User: This 70-residue minibinder is designed against a putative pre-16S rRNA nuclease from a Paceibacterota bacterium. How does it sit on its target?

Target: MSIILAIDYGLARIGLAISYVGLAEPLKVIKNDLTASKLNIGDQALEEIKNIIEKEKVEKIVLGISEQEMAKKTLEFSEHLKSLFSLDVILVDEALSSYEVEQRLKELPKKNRRQAIDHYAAAIILENYLDLC

Starting design: MSFEDFRRMSRAERLRVILDRLRAIGASEEEIALYDRALRFYGSSYGLYRAGKRAYRSYERKARERRAAQ

This is the structural model for those sequences.
Amino acid sequence: MSIILAIDYGLARIGLAISYVGLAEPLKVIKNDLTASKLNIGDQALEEIKNIIEKEKVEKIVLGISEQEMAKKTLEFSEHLKSLFSLDVILVDEALSSYEVEQRLKELPKKNRRQAIDHYAAAIILENYLDLC
Amino acid sequence: MSFEDFRRMSRAERLRVILDRLRAIGASEEEIALYDRALRFYGSSYGLYRAGKRAYRSYERKARERRAAQ
Repeated sequence: MSIILAIDYGLARIGLAISYVGLAEPLKVIKNDLTASKLNIGDQALEEIKNIIEKEKVEKIVLGISEQEMAKKTLEFSEHLKSLFSLDVILVDEALSSYEVEQRLKELPKKNRRQAIDHYAAAIILENYLDLC
Repeated sequence: MSFEDFRRMSRAERLRVILDRLRAIGASEEEIALYDRALRFYGSSYGLYRAGKRAYRSYERKARERRAAQ
């Protein structure tokens, strides 16, 4: 089965999810420290993503894309990922997942919602991609 | 099995039914451990029902492809 990494890209935080067996599972949230970066991705965040791709032998990236200004930054990030790793990067429209994200967040205890939503959102993005396959 | 029957089960029974179906079509215990871990992130009965169907369909397709390649 293909190993797929899903990314919920944000300027402050990046949510990650992974699929080993055709089911999505949340992986982690990483900080995106742009203080010294000329790109839309901090050096440490990029290094963490690189390490995961190499360690887990990721074969495909699924990247959530929203609208307007954030979409432009996400597209730049997508091209950077393609250049660095020579992997397919599939863009998934987050608007299609909005209702499902809301429903799935209701299943979490309220205290977990504050700290877990980014990688949970990435898992829902990945689920929606997997449902289309 | 219908969703109504599935919903009446306990969470432990729901997980067991999903995993046993995967065993029945040839999933190894190593593969079962990966499915079990992934399924733990599904909190609702409906979410788990859908995830179980996706897992079964995905594995069945892969198993068919393996047999055809022999």

Model: The structures and every shift in binding are computed predictions, with no measurement to confirm them. The binder's third helix lies across a target loop, with L34 and Y35 against target V21, and A38 and L39 against target L23. Binder R37 forms a salt bridge with target E25, while F41 rests on target E25 and P26.

In the following binder loop, Y42 and S44 hydrogen bond to target E127 and E107, respectively. From helix 4, R50 and R54 pair with target D131, R54 and A55 touch target L23, and Y59 and K62 meet target M1. Each design is compared with its parent, the best one so far.

User: What happens with F to V at position 41?

Model: Binder F41 covers E25 and P26 on a target strand. The mutation is predicted to weaken binding, so the parent stays. No reliable pose emerges, but valine may be too short to replace the ring.

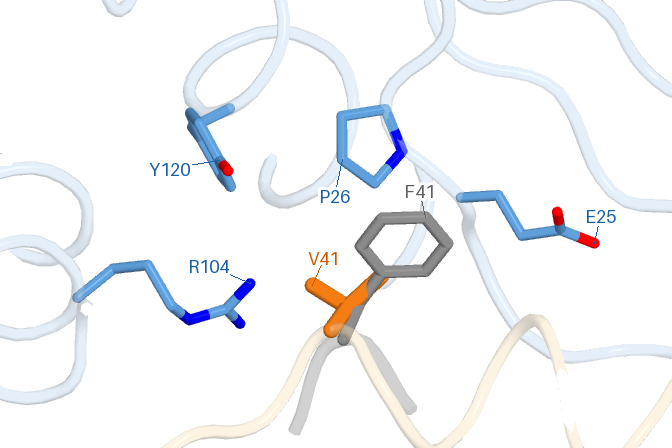
F to V at position 41, with the old side chain gray, the new one orange, and target E25, P26, R104 and Y120 blue. In every panel, a dashed line is a polar contact in that particular model; some don't hold up in repeat predictions, and the text doesn't count them.

User: And Y to H at position 35?

Model: Y35, in binder helix 3, leans on target V21. Predicted binding is about the same, and tyrosine is retained. Histidine still meets V21 while a few contacts shift elsewhere, suggesting that either ring can serve.

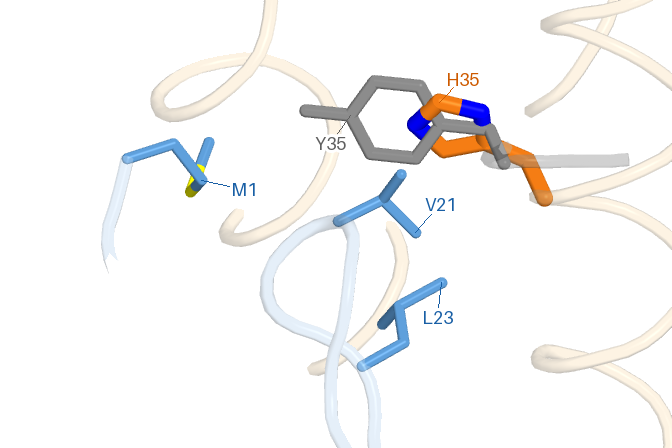
Y to H at position 35, with target M1, V21 and L23.

User: What about L to S at position 39?

Model: Binder L39 sits against target L23. Serine is predicted to destabilize the complex greatly and is dropped. The binder cannot be placed with confidence; a small polar group probably makes a poor partner for the target's leucine.

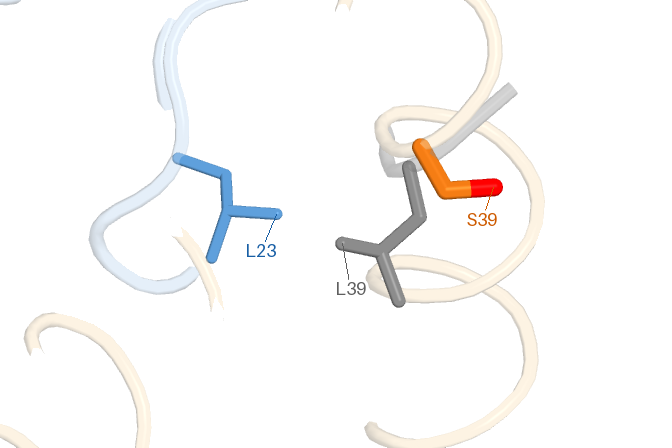
L to S at position 39, with target L23.

User: How does L to F at position 34 fare?

Model: Binder L34 touches target V21. The modelled interaction gets much weaker, so leucine stays. There is no dependable structure to inspect, but since both residues are hydrophobic, the ring's bulk or shape is the likely problem.

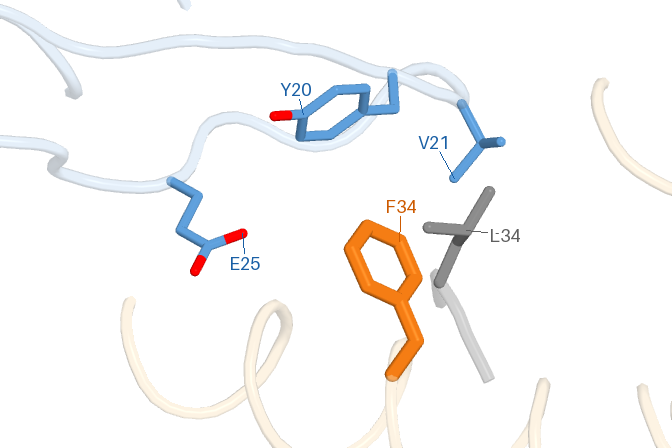
L to F at position 34, with target Y20, V21 and E25.

User: What does L to N at position 39 do?

Model: It replaces the same binder leucine on target L23. The calculation strongly disfavors it, and the parent stands. The pose is uncertain, but asparagine is closer to leucine's size than serine is, which points toward a need for nonpolar surface.

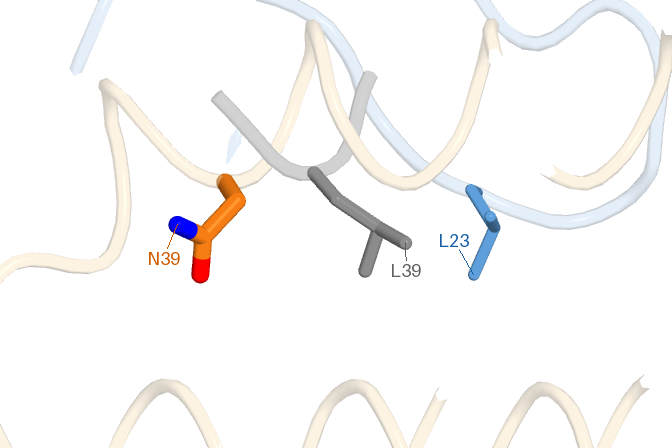
L to N at position 39, with target L23.

User: And K to Y at position 62?

Model: K62, in binder helix 4, lies against target M1. This mutation is predicted to strengthen binding, and the design becomes the parent. Tyrosine touches the same methionine, so the contacts alone do not explain the gain. An uncharged residue may be more comfortable beside the target's amino terminus.

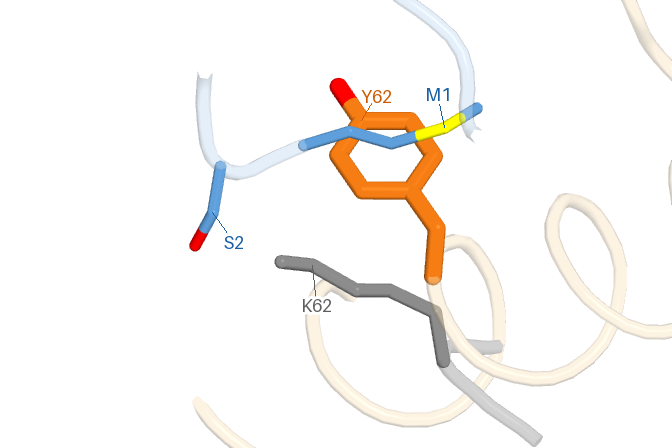
K to Y at position 62, with target M1 and S2.

User: What about R to Y at position 54?

Model: In this parent, binder R54 touches target L23 and forms salt bridges with E127 and D131. Tyrosine is predicted to diminish binding and is not kept. It contacts target G22, L130 and D131 and hydrogen bonds to the L130 backbone, while binder F41 loses target R104. The new contacts apparently cannot repay the loss of charge pairing with the acidic patch.

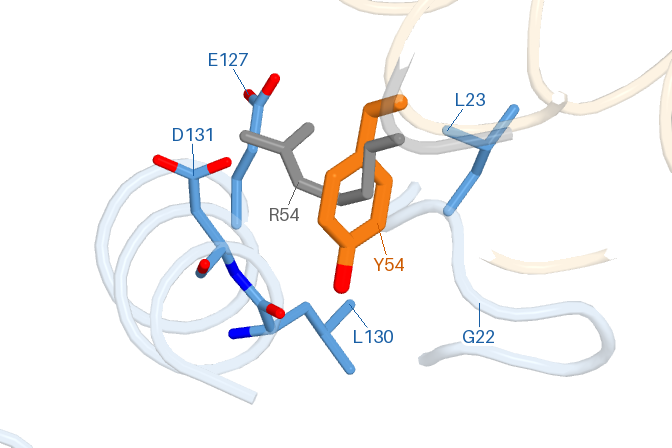
R to Y at position 54, with target G22, L23, E127, L130 and D131.

User: How about F to R at position 41?

Model: Binder F41 now contacts target P26, R104, Y120 and A123. Arginine is predicted to weaken binding sharply, so phenylalanine remains. The binder's placement is unresolved, but a positive charge plausibly suits neither this partly nonpolar site nor nearby target R104.

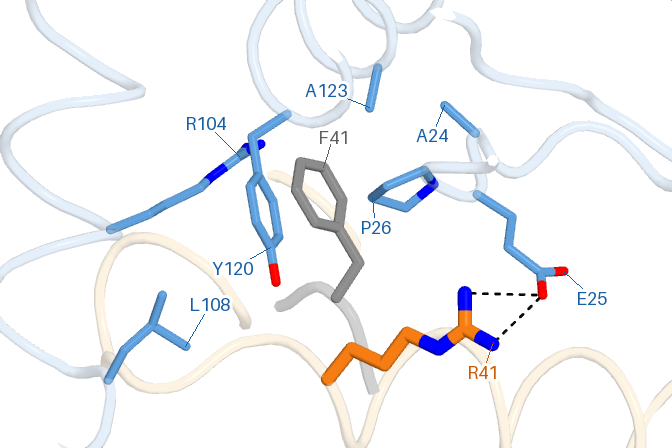
F to R at position 41, with target residues including P26, R104, Y120 and A123.

User: And R to Q at position 40?

Model: R40, in binder helix 3, only grazes target L108. The modelled interaction is essentially unchanged, and the parent stays. Glutamine makes equally little contact, suggesting that this side chain contributes little.

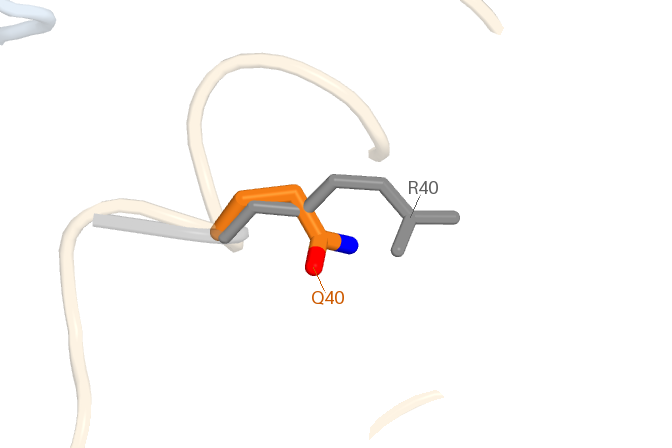
R to Q at position 40, with no target residue near enough to draw.

User: What happens with G to R at position 47?

Model: G47, in binder helix 4, has no consistent contact with the target. Arginine is predicted to stabilize the complex and is carried forward alongside Y62. It forms a salt bridge with target E107 and lies against target R104, so the pairing probably outweighs repulsion between the arginines.

Elsewhere, binder R11 reaches target P109, binder Y42 switches its hydrogen bond from target E127 to the A24 backbone, and binder F41 loses target R104 and A123. These shifts may also matter.

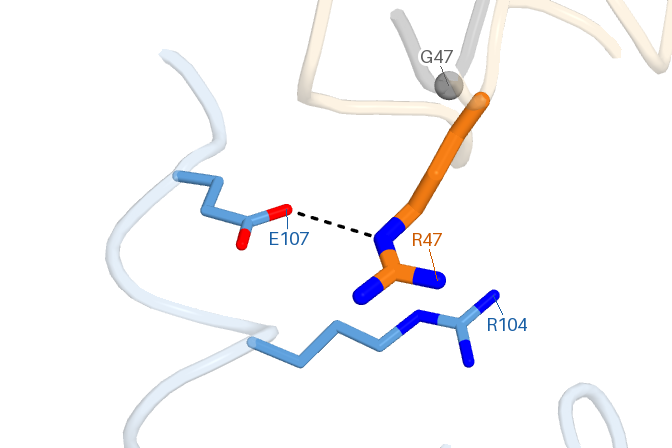
G to R at position 47, with target R104 and E107.

User: What does F to V at position 41 do in this parent?

Model: Here binder F41 rests on target E25 and P26, with a backbone hydrogen bond to target Y120. Valine is heavily disfavored by the calculation and is discarded. It keeps only P26, and binder R11 loses target P109, although binder R47 gains a salt bridge with target E127. The smaller side chain seems unable to fill the site.

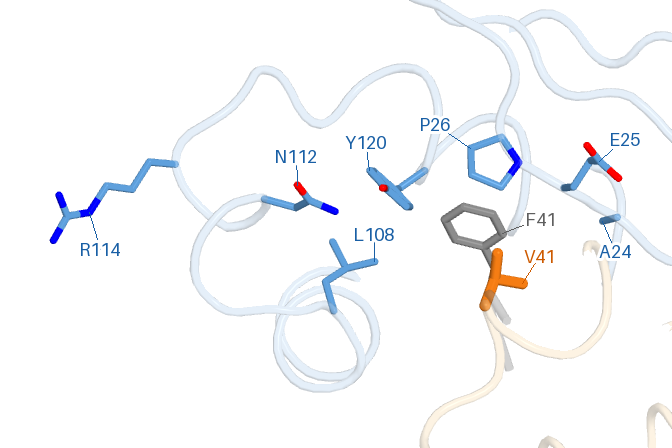
F to V at position 41, with target residues including E25, P26 and Y120.

User: And A to N at position 38?

Model: Binder A38 faces target L23 from helix 3. The modelled interaction gets far weaker, so alanine stays. Asparagine still touches L23; elsewhere, binder F41 gains target A123, binder R47 gains target E127, and binder Y59 loses target M1. Those changes offer no clear explanation, though a larger polar group may be costly to bury here.

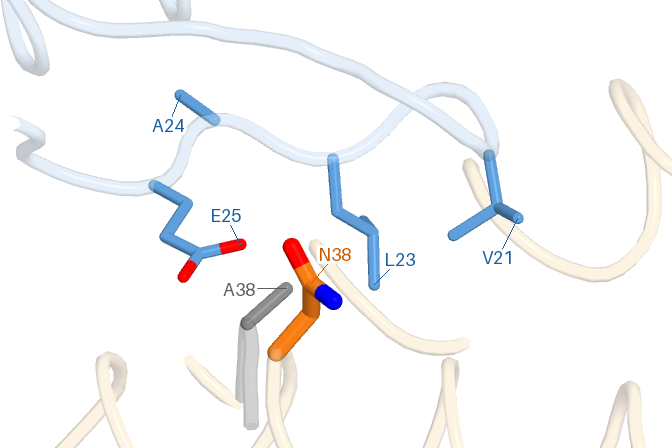
A to N at position 38, with target V21, L23, A24 and E25.

User: How does L to Q at position 39 fare?

Model: Binder L39 still presses on target L23. Glutamine is predicted to diminish binding severely and is set aside. As with serine and asparagine, no trustworthy pose results. Polar residues of different lengths behave alike, implying that hydrophobic character is what counts.

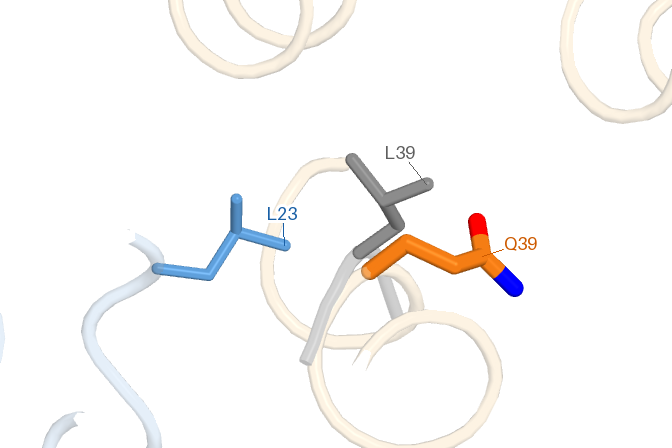
L to Q at position 39, with target L23.

User: What about Y to S at position 62?

Model: Binder Y62 lies on target M1. Predicted binding holds about level, and the parent keeps tyrosine. Serine scarcely reaches M1, and binder Y59 loses it too. The ring therefore looks dispensable, and the earlier gain may owe more to removing lysine.

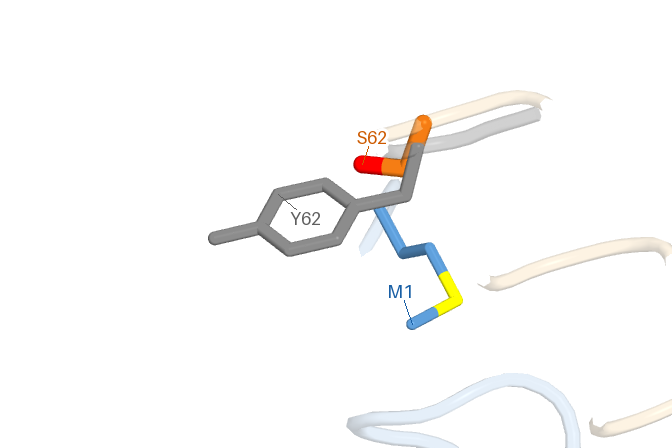
Y to S at position 62, with target M1.

User: And Y to F at position 42?

Model: Binder loop residue Y42 touches target E127 and hydrogen bonds to the target's A24 backbone. The calculation has no real preference, so tyrosine stays. Phenylalanine lacks that bond but contacts target L23 and E127, while binder R54 gains a salt bridge with E127. These gains may offset the missing hydroxyl.

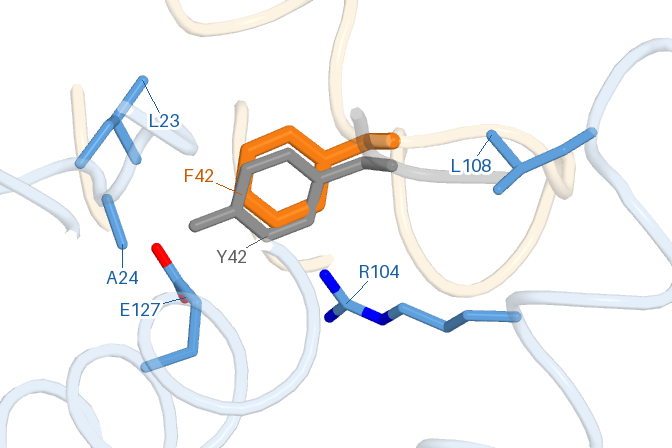
Y to F at position 42, with target L23, A24, R104, L108 and E127.

User: What does G to R at position 43 do?

Model: G43, in the same binder loop, just brushes target E107 and L108. Arginine is predicted to destabilize the complex and is not adopted. It hardly engages either residue. Binder F41 gains target A24, R104 and A123, while binder R11 loses target P109. Perhaps the loop needs a backbone shape that glycine adopts more easily.

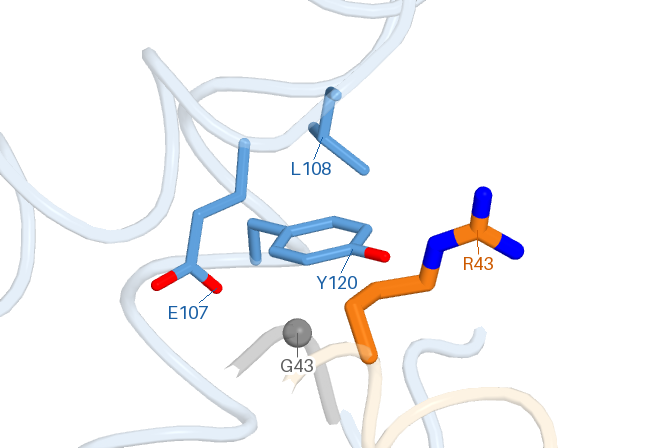
G to R at position 43, with target E107, L108 and Y120.

User: How about A to V at position 27?

Model: A27 lies in a binder loop and makes no lasting target contact. Valine is predicted to boost binding, making this design the parent. It also stays clear of the target, but binder A38 gains target E25, binder F41 gains target A116, and binder Y42 recovers its hydrogen bond to target E127. Binder Y59 loses target M1. The effect is presumably indirect, perhaps through the seating of helix 3.

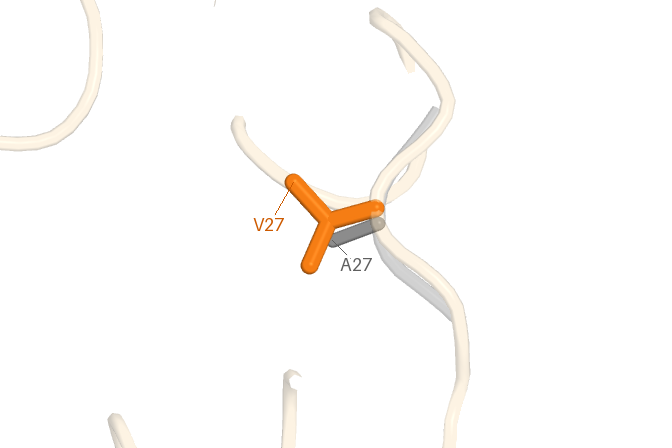
A to V at position 27, with no target residue close enough to show.

User: And G to P at position 43?

Model: Binder G43 again only skims target E107 and L108. Proline is predicted to weaken binding greatly, so glycine remains. Proline does contact E107, but binder R11 and A38 lose target P109 and E25, respectively, and binder R40 loses its backbone hydrogen bond to target N112. Together with the arginine result, this suggests that the loop relies on glycine's backbone freedom.

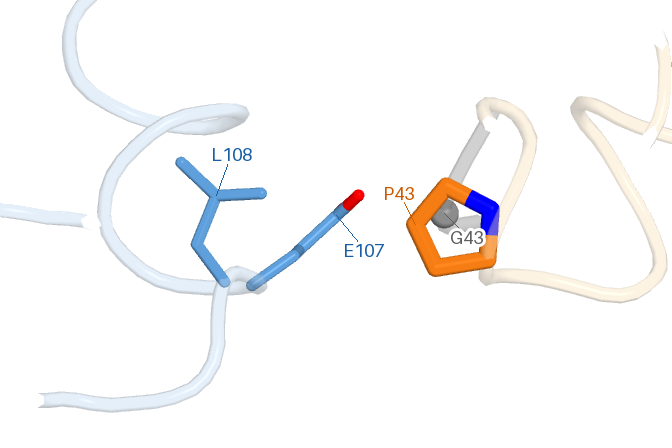
G to P at position 43, with target E107 and L108.

User: What happens with A to K at position 55?

Model: A55, in binder helix 4, now makes only glancing contact with target L23. Lysine is strongly disfavored by the calculation, and the parent stands. No convincing arrangement emerges; a long, charged side chain may crowd the nonpolar cluster around that leucine.

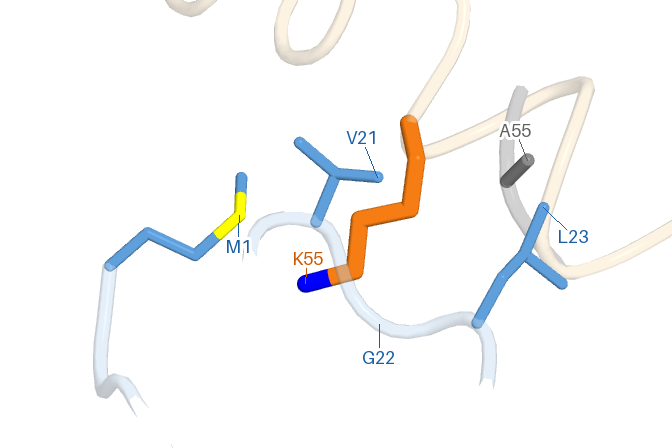
A to K at position 55, with target M1, V21, G22 and L23.

User: Which design is best overall?

Model: It combines K to Y at position 62, G to R at position 47 and A to V at position 27. Its modelled interaction is far stronger than the starting design's, and its interface is predicted with confidence.

Final design: MSFEDFRRMSRAERLRVILDRLRAIGVSEEEIALYDRALRFYGSSYRLYRAGKRAYRSYERYARERRAAQ

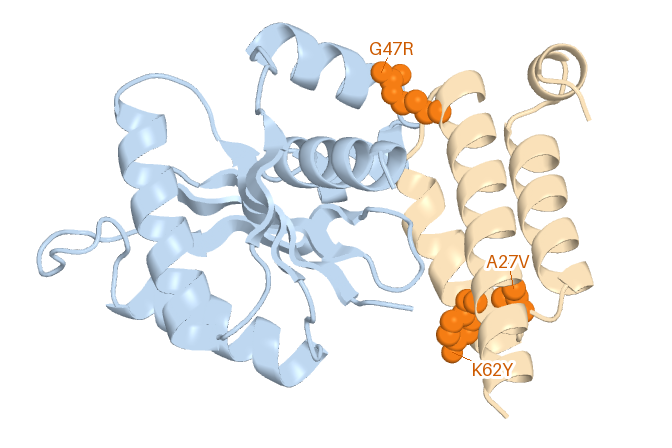
The whole final complex, with the target pale blue, the binder pale orange, and side chains that differ from the start as orange spheres.

User: So what does this target want from a binder?

Model: The predictions favor a closely fitted nonpolar core around target V21 and L23. On the binder, that means leucines at 34 and 39, small alanines at 38 and 55, and phenylalanine at 41 over target E25 and P26. Tyrosine or histidine serves at binder position 35, and tyrosine or phenylalanine at 42.

Around that core, they favor arginines facing acidic residues: binder R47 with target E107, and binder R54 with target E127 and D131. Binder R37 pairs with target E25, though no mutation tests it. Glycine is preferred at binder position 43 and valine at 27, while 40 tolerates glutamine and 62 accepts tyrosine or serine.

On the binder, the predictions argue against polar residues at 39, asparagine at 38, lysine at 55 or 62, phenylalanine at 34, and giving up the ring at 41, the glycine at 43 or the positive charge at 54.